# Mutations in an antibody Fv modelled against a Streptomyces acyl carrier protein

The starting design, a 223-residue antibody Fv, sat against a largely helical face of its target, a Streptomyces acyl carrier protein. All structures and binding effects described here came from computation, not experiment.

Target sequence: MSEITVTTGSQTLDKEELRLLVADILDLDPAEVTDEAHFVDDLDVDSLMALEIAVRLEREYEVKLAEPELASVTSLQSTHALLQDKLQEKA

Starting design: VH: EVQLVESGGGLIQPGGSLRLSCAASGFIVSYKSMSWVRQAPGKGLEWVSVIYITGKIKYADSVKGRFTISRDNSKNTLYLQMSSLRAEDTAVYYCAREHNFYFDYWGQGTMVTVSS VL: DIQMTQSPFTLSASVGDRVTITCRASQSINNFLNWYQQKPGKAPKLLIYAATTLQSGVPSRFSGSESGTDFTLTISSLQPEDFATYYCQQSDDYPYTFGQGTKVEIK

A model of the two together, with the target as the first chain:
Amino acid sequence: MSEITVTTGSQTLDKEELRLLVADILDLDPAEVTDEAHFVDDLDVDSLMALEIAVRLEREYEVKLAEPELASVTSLQSTHALLQDKLQEKA
Amino acid sequence: EVQLVESGGGLIQPGGSLRLSCAASGFIVSYKSMSWVRQAPGKGLEWVSVIYITGKIKYADSVKGRFTISRDNSKNTLYLQMSSLRAEDTAVYYCAREHNFYFDYWGQGTMVTVSS
Amino acid sequence: DIQMTQSPFTLSASVGDRVTITCRASQSINNFLNWYQQKPGKAPKLLIYAATTLQSGVPSRFSGSESGTDFTLTISSLQPEDFATYYCQQSDDYPYTFGQGTKVEIK
């Protein structure tokens, strides 16, 4: 009965969509939000902007980010890894 | 300079269909969350639908199942496909750009009149 | 759905008056409250977002405040171009909802 054709892609978070979201929040060109750029150190993110990133992530991906998890929201790369884990939990 | 220009409004009978367009310039439409907001004559504003940067979509309950929001990135245009139109859908329809949690730019609106 | 109750519906004022418009949310919306100005035949224009933050290019006579679920828009000295209808809007949860509007008219 459970004939499952496994399709990839729907379980994988699109990093380029996340880049666009972060760039929108920070009012930057997507090209400025490189994978390794540190939000605070390289992109001048302050505590209000960091909160805005977290709230947008929770809404757009329908996830909840606990306070310890927010420590991983420091670059596009680390945020992508965090969200990938959160979305796999949810599935 | 950011601009949003709606078109495609008109007079239509109940049960009919109509497609609204919103041509965007000064920004890339897929780089922002985009909404449709409507205003019935002499009335207040009502949010209709949003398409997120991620492509996720939400609708107001009053239009769910009848309206479809979409975007065409090659034309930098937002659409609202309306079907099964009712008299209560009569309104000016605005295209609005969302920055974070507010609408920072609006189009001029296009009028949809649903009447026998 | 979150209801936004705006008052008054109509307000008559003279140039130079201090004008206050209030908006109450039916539940906590944190600071996800925006104010728009709309003139006849025109689209709304953003004035204030995040309850208190003035949008770029908006005159400093406009200000917003919040206390719990109560929000205010204040115009410290009304100018001729400020005669319009004003809407509050919550963006805490979908569907986004608007107050019914306050029309500010010349006395």
């Amino acid at each position: 009965m459970s004939e499952i054709t496994v399709t990839t892609g729907s379980q994988t978070l699109d990093k380029e969509e996340l880049r666009l979201l972060v760039a929108d929040i920070l009012d930057l060109d997507p090209a400025e939000v490189t994978d390794e750029a540190h939000f605070v150190d390289d992109l001048d993110v302050d505590s209000l902007m960091a909160l805005e990133i977290a709230v947008r992530l929770e809404r757009e991906y329908e996830v909840k980010l606990a306070e310890p998890e927010l420590a991983s929201v420091t670059s596009l790369q680390s945020t992508h890894a965090l969200l990938q884990d959160k979305l796999q939990e949810k599935a | 300079e950011v601009q949003l220009v709606e078109s495609g409004g008109g007079l239509i009978q109940p049960g009919g269909s109509l497609r609204l367009s919103c041509a965007a310039s000064g920004f890339i439409v897929s780089y922002k969350s985009m909404s449709w907001v409507r205003q019935a004559p002499g009335k207040g504003l009502e949010w209709v639908s949003v398409i997120y940067i991620t492509g996720k979509i939400k609708y107001a309950d009053s239009v769910k199942g009848r309206f479809t929001i979409s975007r065409d990135n090659s034309k930098n245009t937002l659409y609202l496909q309306m079907s099964s139109l009712r008299a209560e859908d009569t309104a000016v329809y605005y295209c609005a750009r969302e920055h974070n949690f507010y609408f920072d730019y609006w189009g001029q609106g296009t009028m949809v009149t649903v009447s026998s | 759905d979150i209801q936004m109750t705006q008052s008054p519906f109509t307000l008559s004022a003279s140039v130079g008056d201090r004008v206050t418009i209030t908006c109450r949310a039916s539940q906590s919306i944190n600071n996800f409250l925006n104010w728009y100005q709309q003139k006849p035949g025109k689209a709304p224009k953003l004035l204030i977002y995040a309850a208190t933050t003035l949008q770029s290019g908006v005159p400093s006579r406009f200000s917003g405040s919040e206390s719990g679920t109560d929000f205010t828009l204040t115009i410290s000295s009304l100018q001729p171009e400020d005669f319009a209808t004003y809407y509050c809007q919550q963006s805490d949860d979908y569907p986004y909802t608007f107050g019914q509007g306050t029309k500010v008219e010349i006395k």

Residues are numbered sequentially along each chain; those labelled VH or VL belong to the antibody, and all others to the target.

VH Tyr31 and VH Ile53 covered a hydrophobic patch around Leu20, while VH Lys32 and VH His99 engaged Asp24. CDR-H2 reached Glu60, Tyr61 and Glu62. In CDR-H3, VH Asn100 hydrogen-bonded to Arg56, and VH Phe101 lay against Val55, Arg56 and Arg59. CDR-L3 hydrogen-bonded to Arg59. Each variant was compared with its parent, the best design up to that point.

## 1. VH Y52V

VH Y52V was predicted to be beneficial and was carried forward. The CDR-H2 tyrosine had rested against Glu60, which valine only grazed. VH Lys56 gained a hydrogen bond to the Glu60 backbone, although VH Ser33 lost its bond to Glu60 and some packing disappeared nearby. The smaller side chain may have let the loop settle differently.

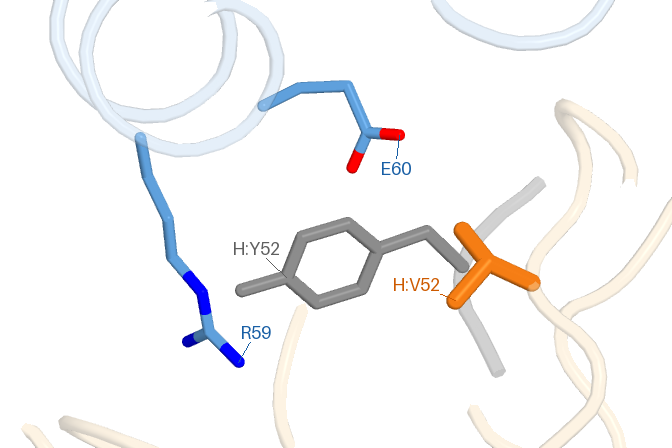
VH Y52V with target Arg59 and Glu60; close-ups show the old side chain in gray, the new in orange and target residues in blue. Throughout, dashed lines are the polar contacts of just the one model drawn; the description keeps to bonds found in a majority of the models.

## 2. VH T54K and VL F32A

With VH T54K and VL F32A, predicted binding was much weaker. VH Thr54 had packed and hydrogen-bonded at Glu60; lysine reached Glu17 and bonded to the Glu60 backbone, while VH Lys56 lost its own bond there. The VL alanine gave up a marginal contact with Val55. Either mutation could have been responsible.

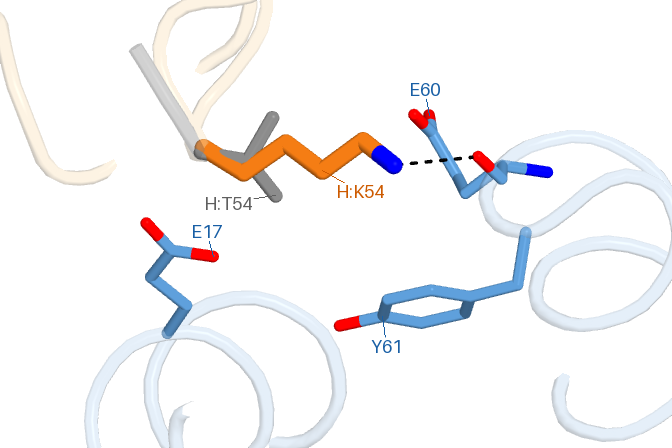
VH T54K with target Glu17, Glu60 and Tyr61.

## 3. VH Y31E and VL S91R

Predicted affinity fell sharply with VH Y31E and VL S91R. The complex could not be placed reliably, so the new contacts were unknown. Plausibly, glutamate suited the Leu20 and Pro30 patch poorly, or arginine was repelled by Arg59, to which the VL Ser91 backbone had bonded.

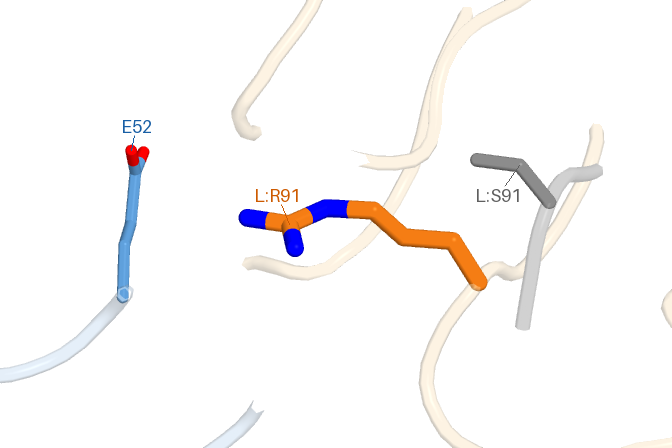
VL S91R with target Glu52.

## 4. VH H99R and VH F101S

Together, VH H99R and VH F101S were predicted to be neutral, and the parent was retained. Arginine exchanged the histidine's hydrogen bond to Asp24 for a salt bridge with Asp27. Serine replaced aromatic packing against Arg56 and Arg59 with a hydrogen bond to Arg59. Gains and losses may have cancelled.

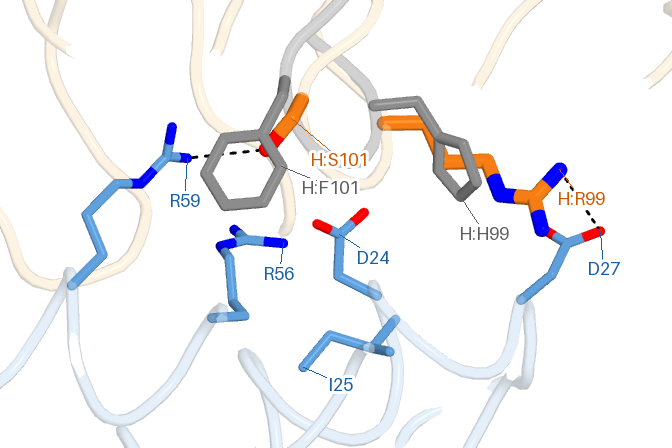
VH H99R and VH F101S with target Asp24, Ile25, Asp27, Arg56 and Arg59.

## 5. VH S33E

The VH S33E variant was predicted to bind worse. The CDR-H1 serine had only brushed Arg56, whereas glutamate formed a salt bridge with it. However, the long side chain also brought its charge close to Glu60, and that repulsion probably outweighed the gain.

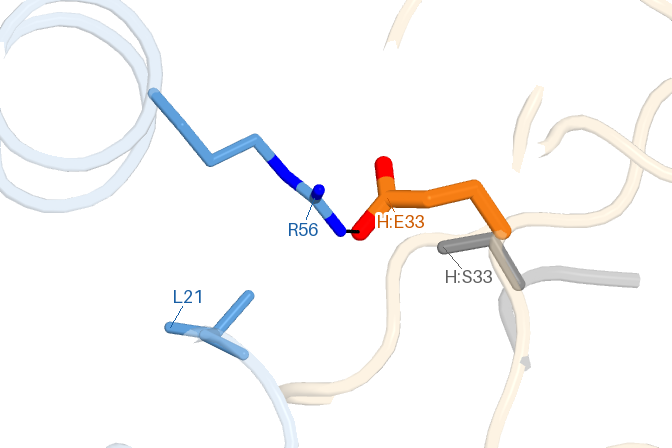
VH S33E with target Leu21 and Arg56.

## 6. VH I53L and VH N100V

Combining VH I53L with VH N100V was predicted to be deleterious. Leucine kept the isoleucine's contacts with Leu20, Leu21 and Asp24. Valine packed against Ile25 and bonded to Arg56 through its backbone, in place of the asparagine's hydrogen bond. These contacts offered no clear explanation.

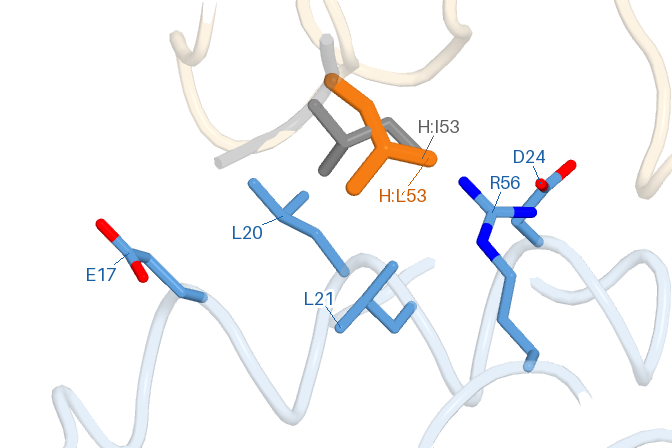
VH I53L with target Glu17, Leu20, Leu21, Asp24 and Arg56.

## 7. VH S33D and VH N100K

Predicted affinity rose greatly with VH S33D and VH N100K, and this variant became the parent. Aspartate formed a salt bridge with Arg56 and, being shorter than glutamate, apparently avoided Glu60. Lysine gave up the asparagine's bond to Arg56 but packed against Ile25, paired with Glu52 and bonded to Asp24 through its backbone. Both mutations matched neighbouring charges, though this variant could not separate their contributions.

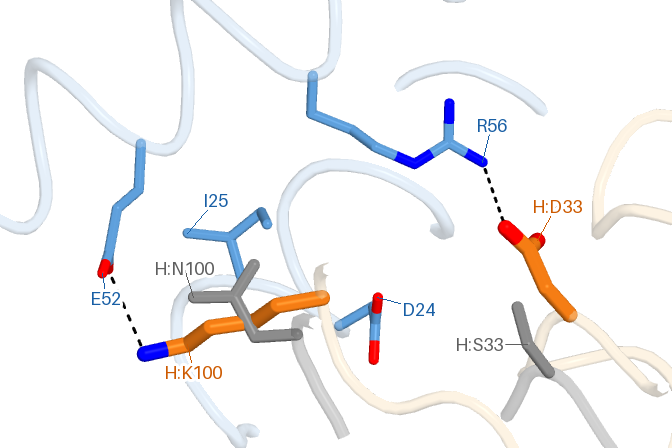
VH N100K and VH S33D with target Asp24, Ile25, Glu52 and Arg56.

## 8. VH I53P and VL Y94R

VH I53P with VL Y94R was predicted to be very harmful. Proline retained Leu21 but lost Leu20 and Asp24. Where the VL tyrosine had skimmed Arg59, arginine placed positive charge near both Arg56 and Arg59. The Fv shifted, breaking the VH Lys56 salt bridge with Glu60. Lost packing and repulsion may both have contributed.

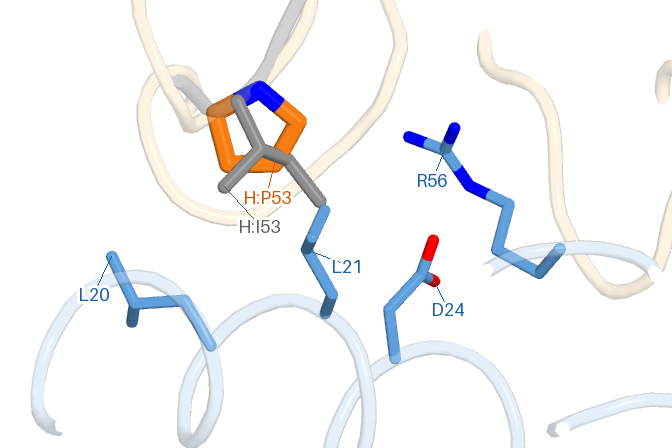
VH I53P with target Leu20, Leu21, Asp24 and Arg56.

## 9. VL Y94W and VL Y96S

The CDR-L3 mutations VL Y94W and VL Y96S weakened predicted binding. Tryptophan packed more fully against Arg59, but serine lost the VL Tyr96 hydrogen bond to that residue and made no lasting contact. Removing a large ring may have cost more than the added packing returned.

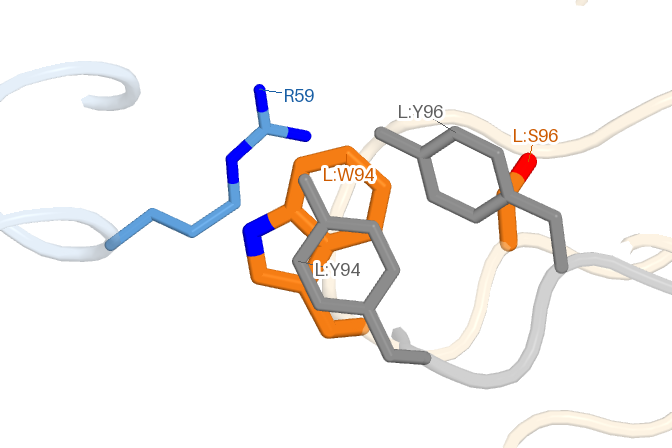
VL Y94W and VL Y96S with target Arg59.

## 10. VH Y31I and VH H99K

A variant carrying VH Y31I and VH H99K was predicted to bind worse. Isoleucine lost the tyrosine's packing against Leu20 and Pro30 and scarcely reached Asp24. Lysine traded the histidine's bond to Asp24 for a salt bridge with Asp27, which apparently did not compensate.

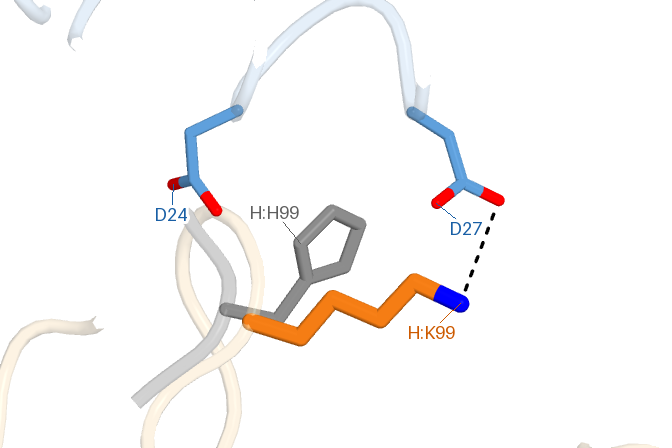
VH H99K with target Asp24 and Asp27.

## 11. VH K56A

Predicted affinity fell with VH K56A. Lysine had held Glu60 by a salt bridge and a hydrogen bond to its backbone, and alanine could supply neither. This single mutation supported a role for a long, basic side chain here.

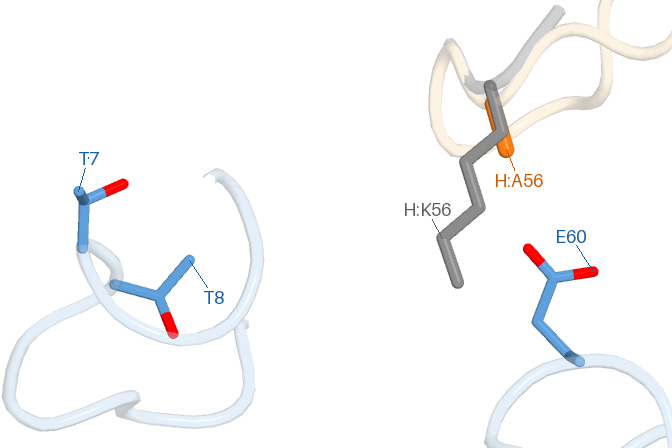
VH K56A with target Thr7, Thr8 and Glu60.

## 12. VH H99R and VL Y96W

Predicted binding was stronger with VH H99R and VL Y96W, and both were carried forward. Arginine, like histidine, lay against Asp27, but it hydrogen-bonded to the backbone of Asp24 and Ile25. Tryptophan lost the tyrosine's bond to Arg59. The Fv shifted, and Arg59 gained packing from VL Phe32 and a salt bridge with VL Asp92, while VH Lys100 lost its bond to Asp24. The benefit may have come from this rearrangement as a whole.

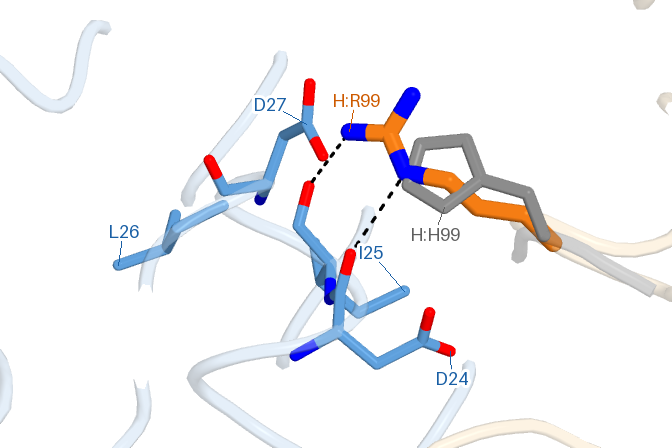
VH H99R with target Asp24, Ile25, Leu26 and Asp27.

## 13. VH Y31R and VH K100N

VH Y31R and VH K100N together were predicted to be strongly deleterious. Arginine still lay against Leu20 and Pro30, though its charge probably suited them less than an aromatic ring. Asparagine reduced the Glu52 salt bridge to a hydrogen bond. VH Arg99 also lost its bond to Asp24, and VL Phe32 left Arg59.

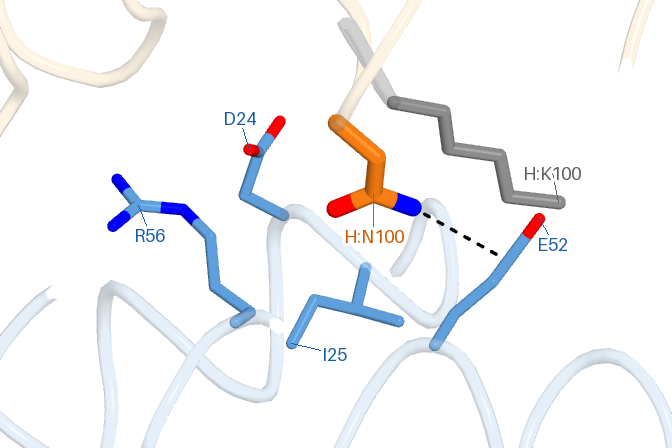
VH K100N with target Asp24, Ile25, Glu52 and Arg56.

## 14. VH R99Y and VL D92F

The variant with VH R99Y and VL D92F was predicted to bind far worse. Tyrosine bonded to Asp27 instead of the Asp24 and Ile25 backbone. Phenylalanine packed against Val55, forfeiting the salt bridge and hydrogen bond to Arg59. The Fv moved, pulling VH Tyr31 off Leu20 and Pro30; new contacts with Glu62 and Ile25 apparently could not offset these losses.

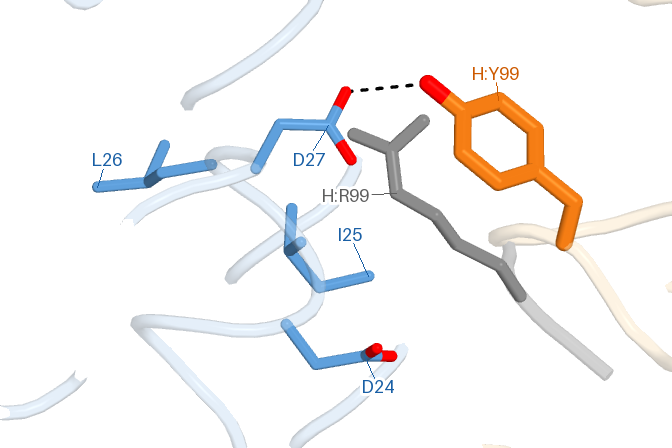
VH R99Y with target Asp24, Ile25, Leu26 and Asp27.

## 15. VH Y31A and VH K100Y

Predicted affinity dropped steeply with VH Y31A and VH K100Y. Alanine lost Pro30 and hardly reached Leu20. The new tyrosine kept the packing against Ile25 but lost Glu52. Both losses probably mattered.

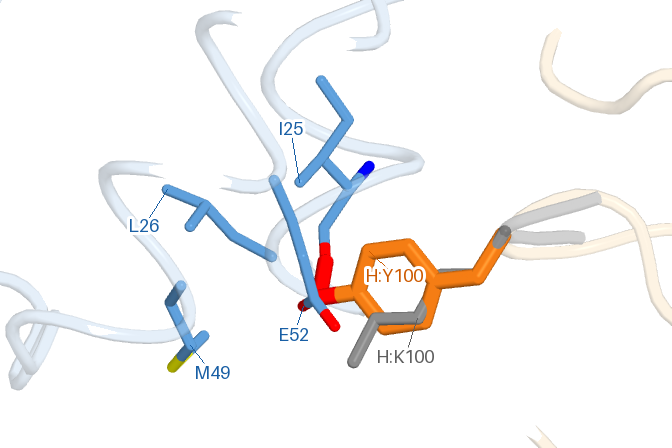
VH K100Y with target Ile25, Leu26, Met49 and Glu52.

## 16. VH K100N

On its own, VH K100N was predicted to be harmful. Asparagine made only glancing contacts in place of the Glu52 salt bridge and Ile25 packing, and VH Phe101 lost Val55. This isolated the value of the lysine. The decline was smaller than in variant 13, suggesting that VH Y31R had carried its own cost.

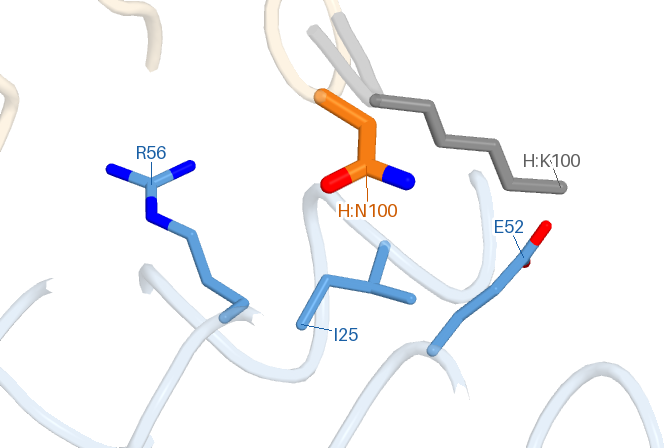
VH K100N with target Ile25, Glu52 and Arg56.

## Final design and target preferences

Variant 12 was the best overall, with a confidently modelled interface and far stronger predicted binding than the starting design. It carried VH S33D, VH Y52V, VH H99R, VH N100K and VL Y96W.

Final design: VH: EVQLVESGGGLIQPGGSLRLSCAASGFIVSYKDMSWVRQAPGKGLEWVSVIVITGKIKYADSVKGRFTISRDNSKNTLYLQMSSLRAEDTAVYYCARERKFYFDYWGQGTMVTVSS VL: DIQMTQSPFTLSASVGDRVTITCRASQSINNFLNWYQQKPGKAPKLLIYAATTLQSGVPSRFSGSESGTDFTLTISSLQPEDFATYYCQQSDDYPWTFGQGTKVEIK

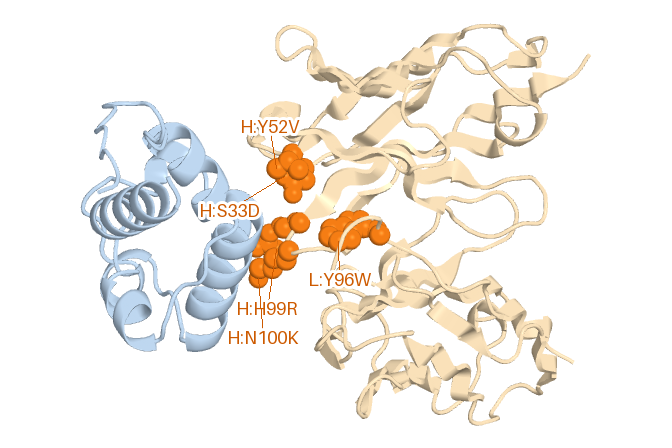
The final complex, with the target in pale blue, the binder in pale orange and side chains that differ from the start as orange spheres.

The predictions favored precisely placed complementary charges. Single mutations supported lysine at VH 56 for Glu60, lysine at VH 100 for Glu52 and Ile25, and valine over tyrosine at VH 52. Paired mutations pointed, less directly, to a short acid at VH 33 for Arg56, arginine at VH 99 for the Asp24 and Ile25 backbone, and aspartate at VL 92 for Arg59.

Hydrophobic cover came from VH Tyr31 and VH Ile53 around Leu20, and from VH Phe101 and VL Phe32 over Val55 and Arg59. Every variant replacing VH Tyr31 or VH Ile53 had weaker predicted binding, though each carried a second mutation. The predictions disfavored uncovering the Leu20 patch, extending an acid from VH 33 toward Glu60, and adding positive charge in CDR-L3 beside Arg56 and Arg59.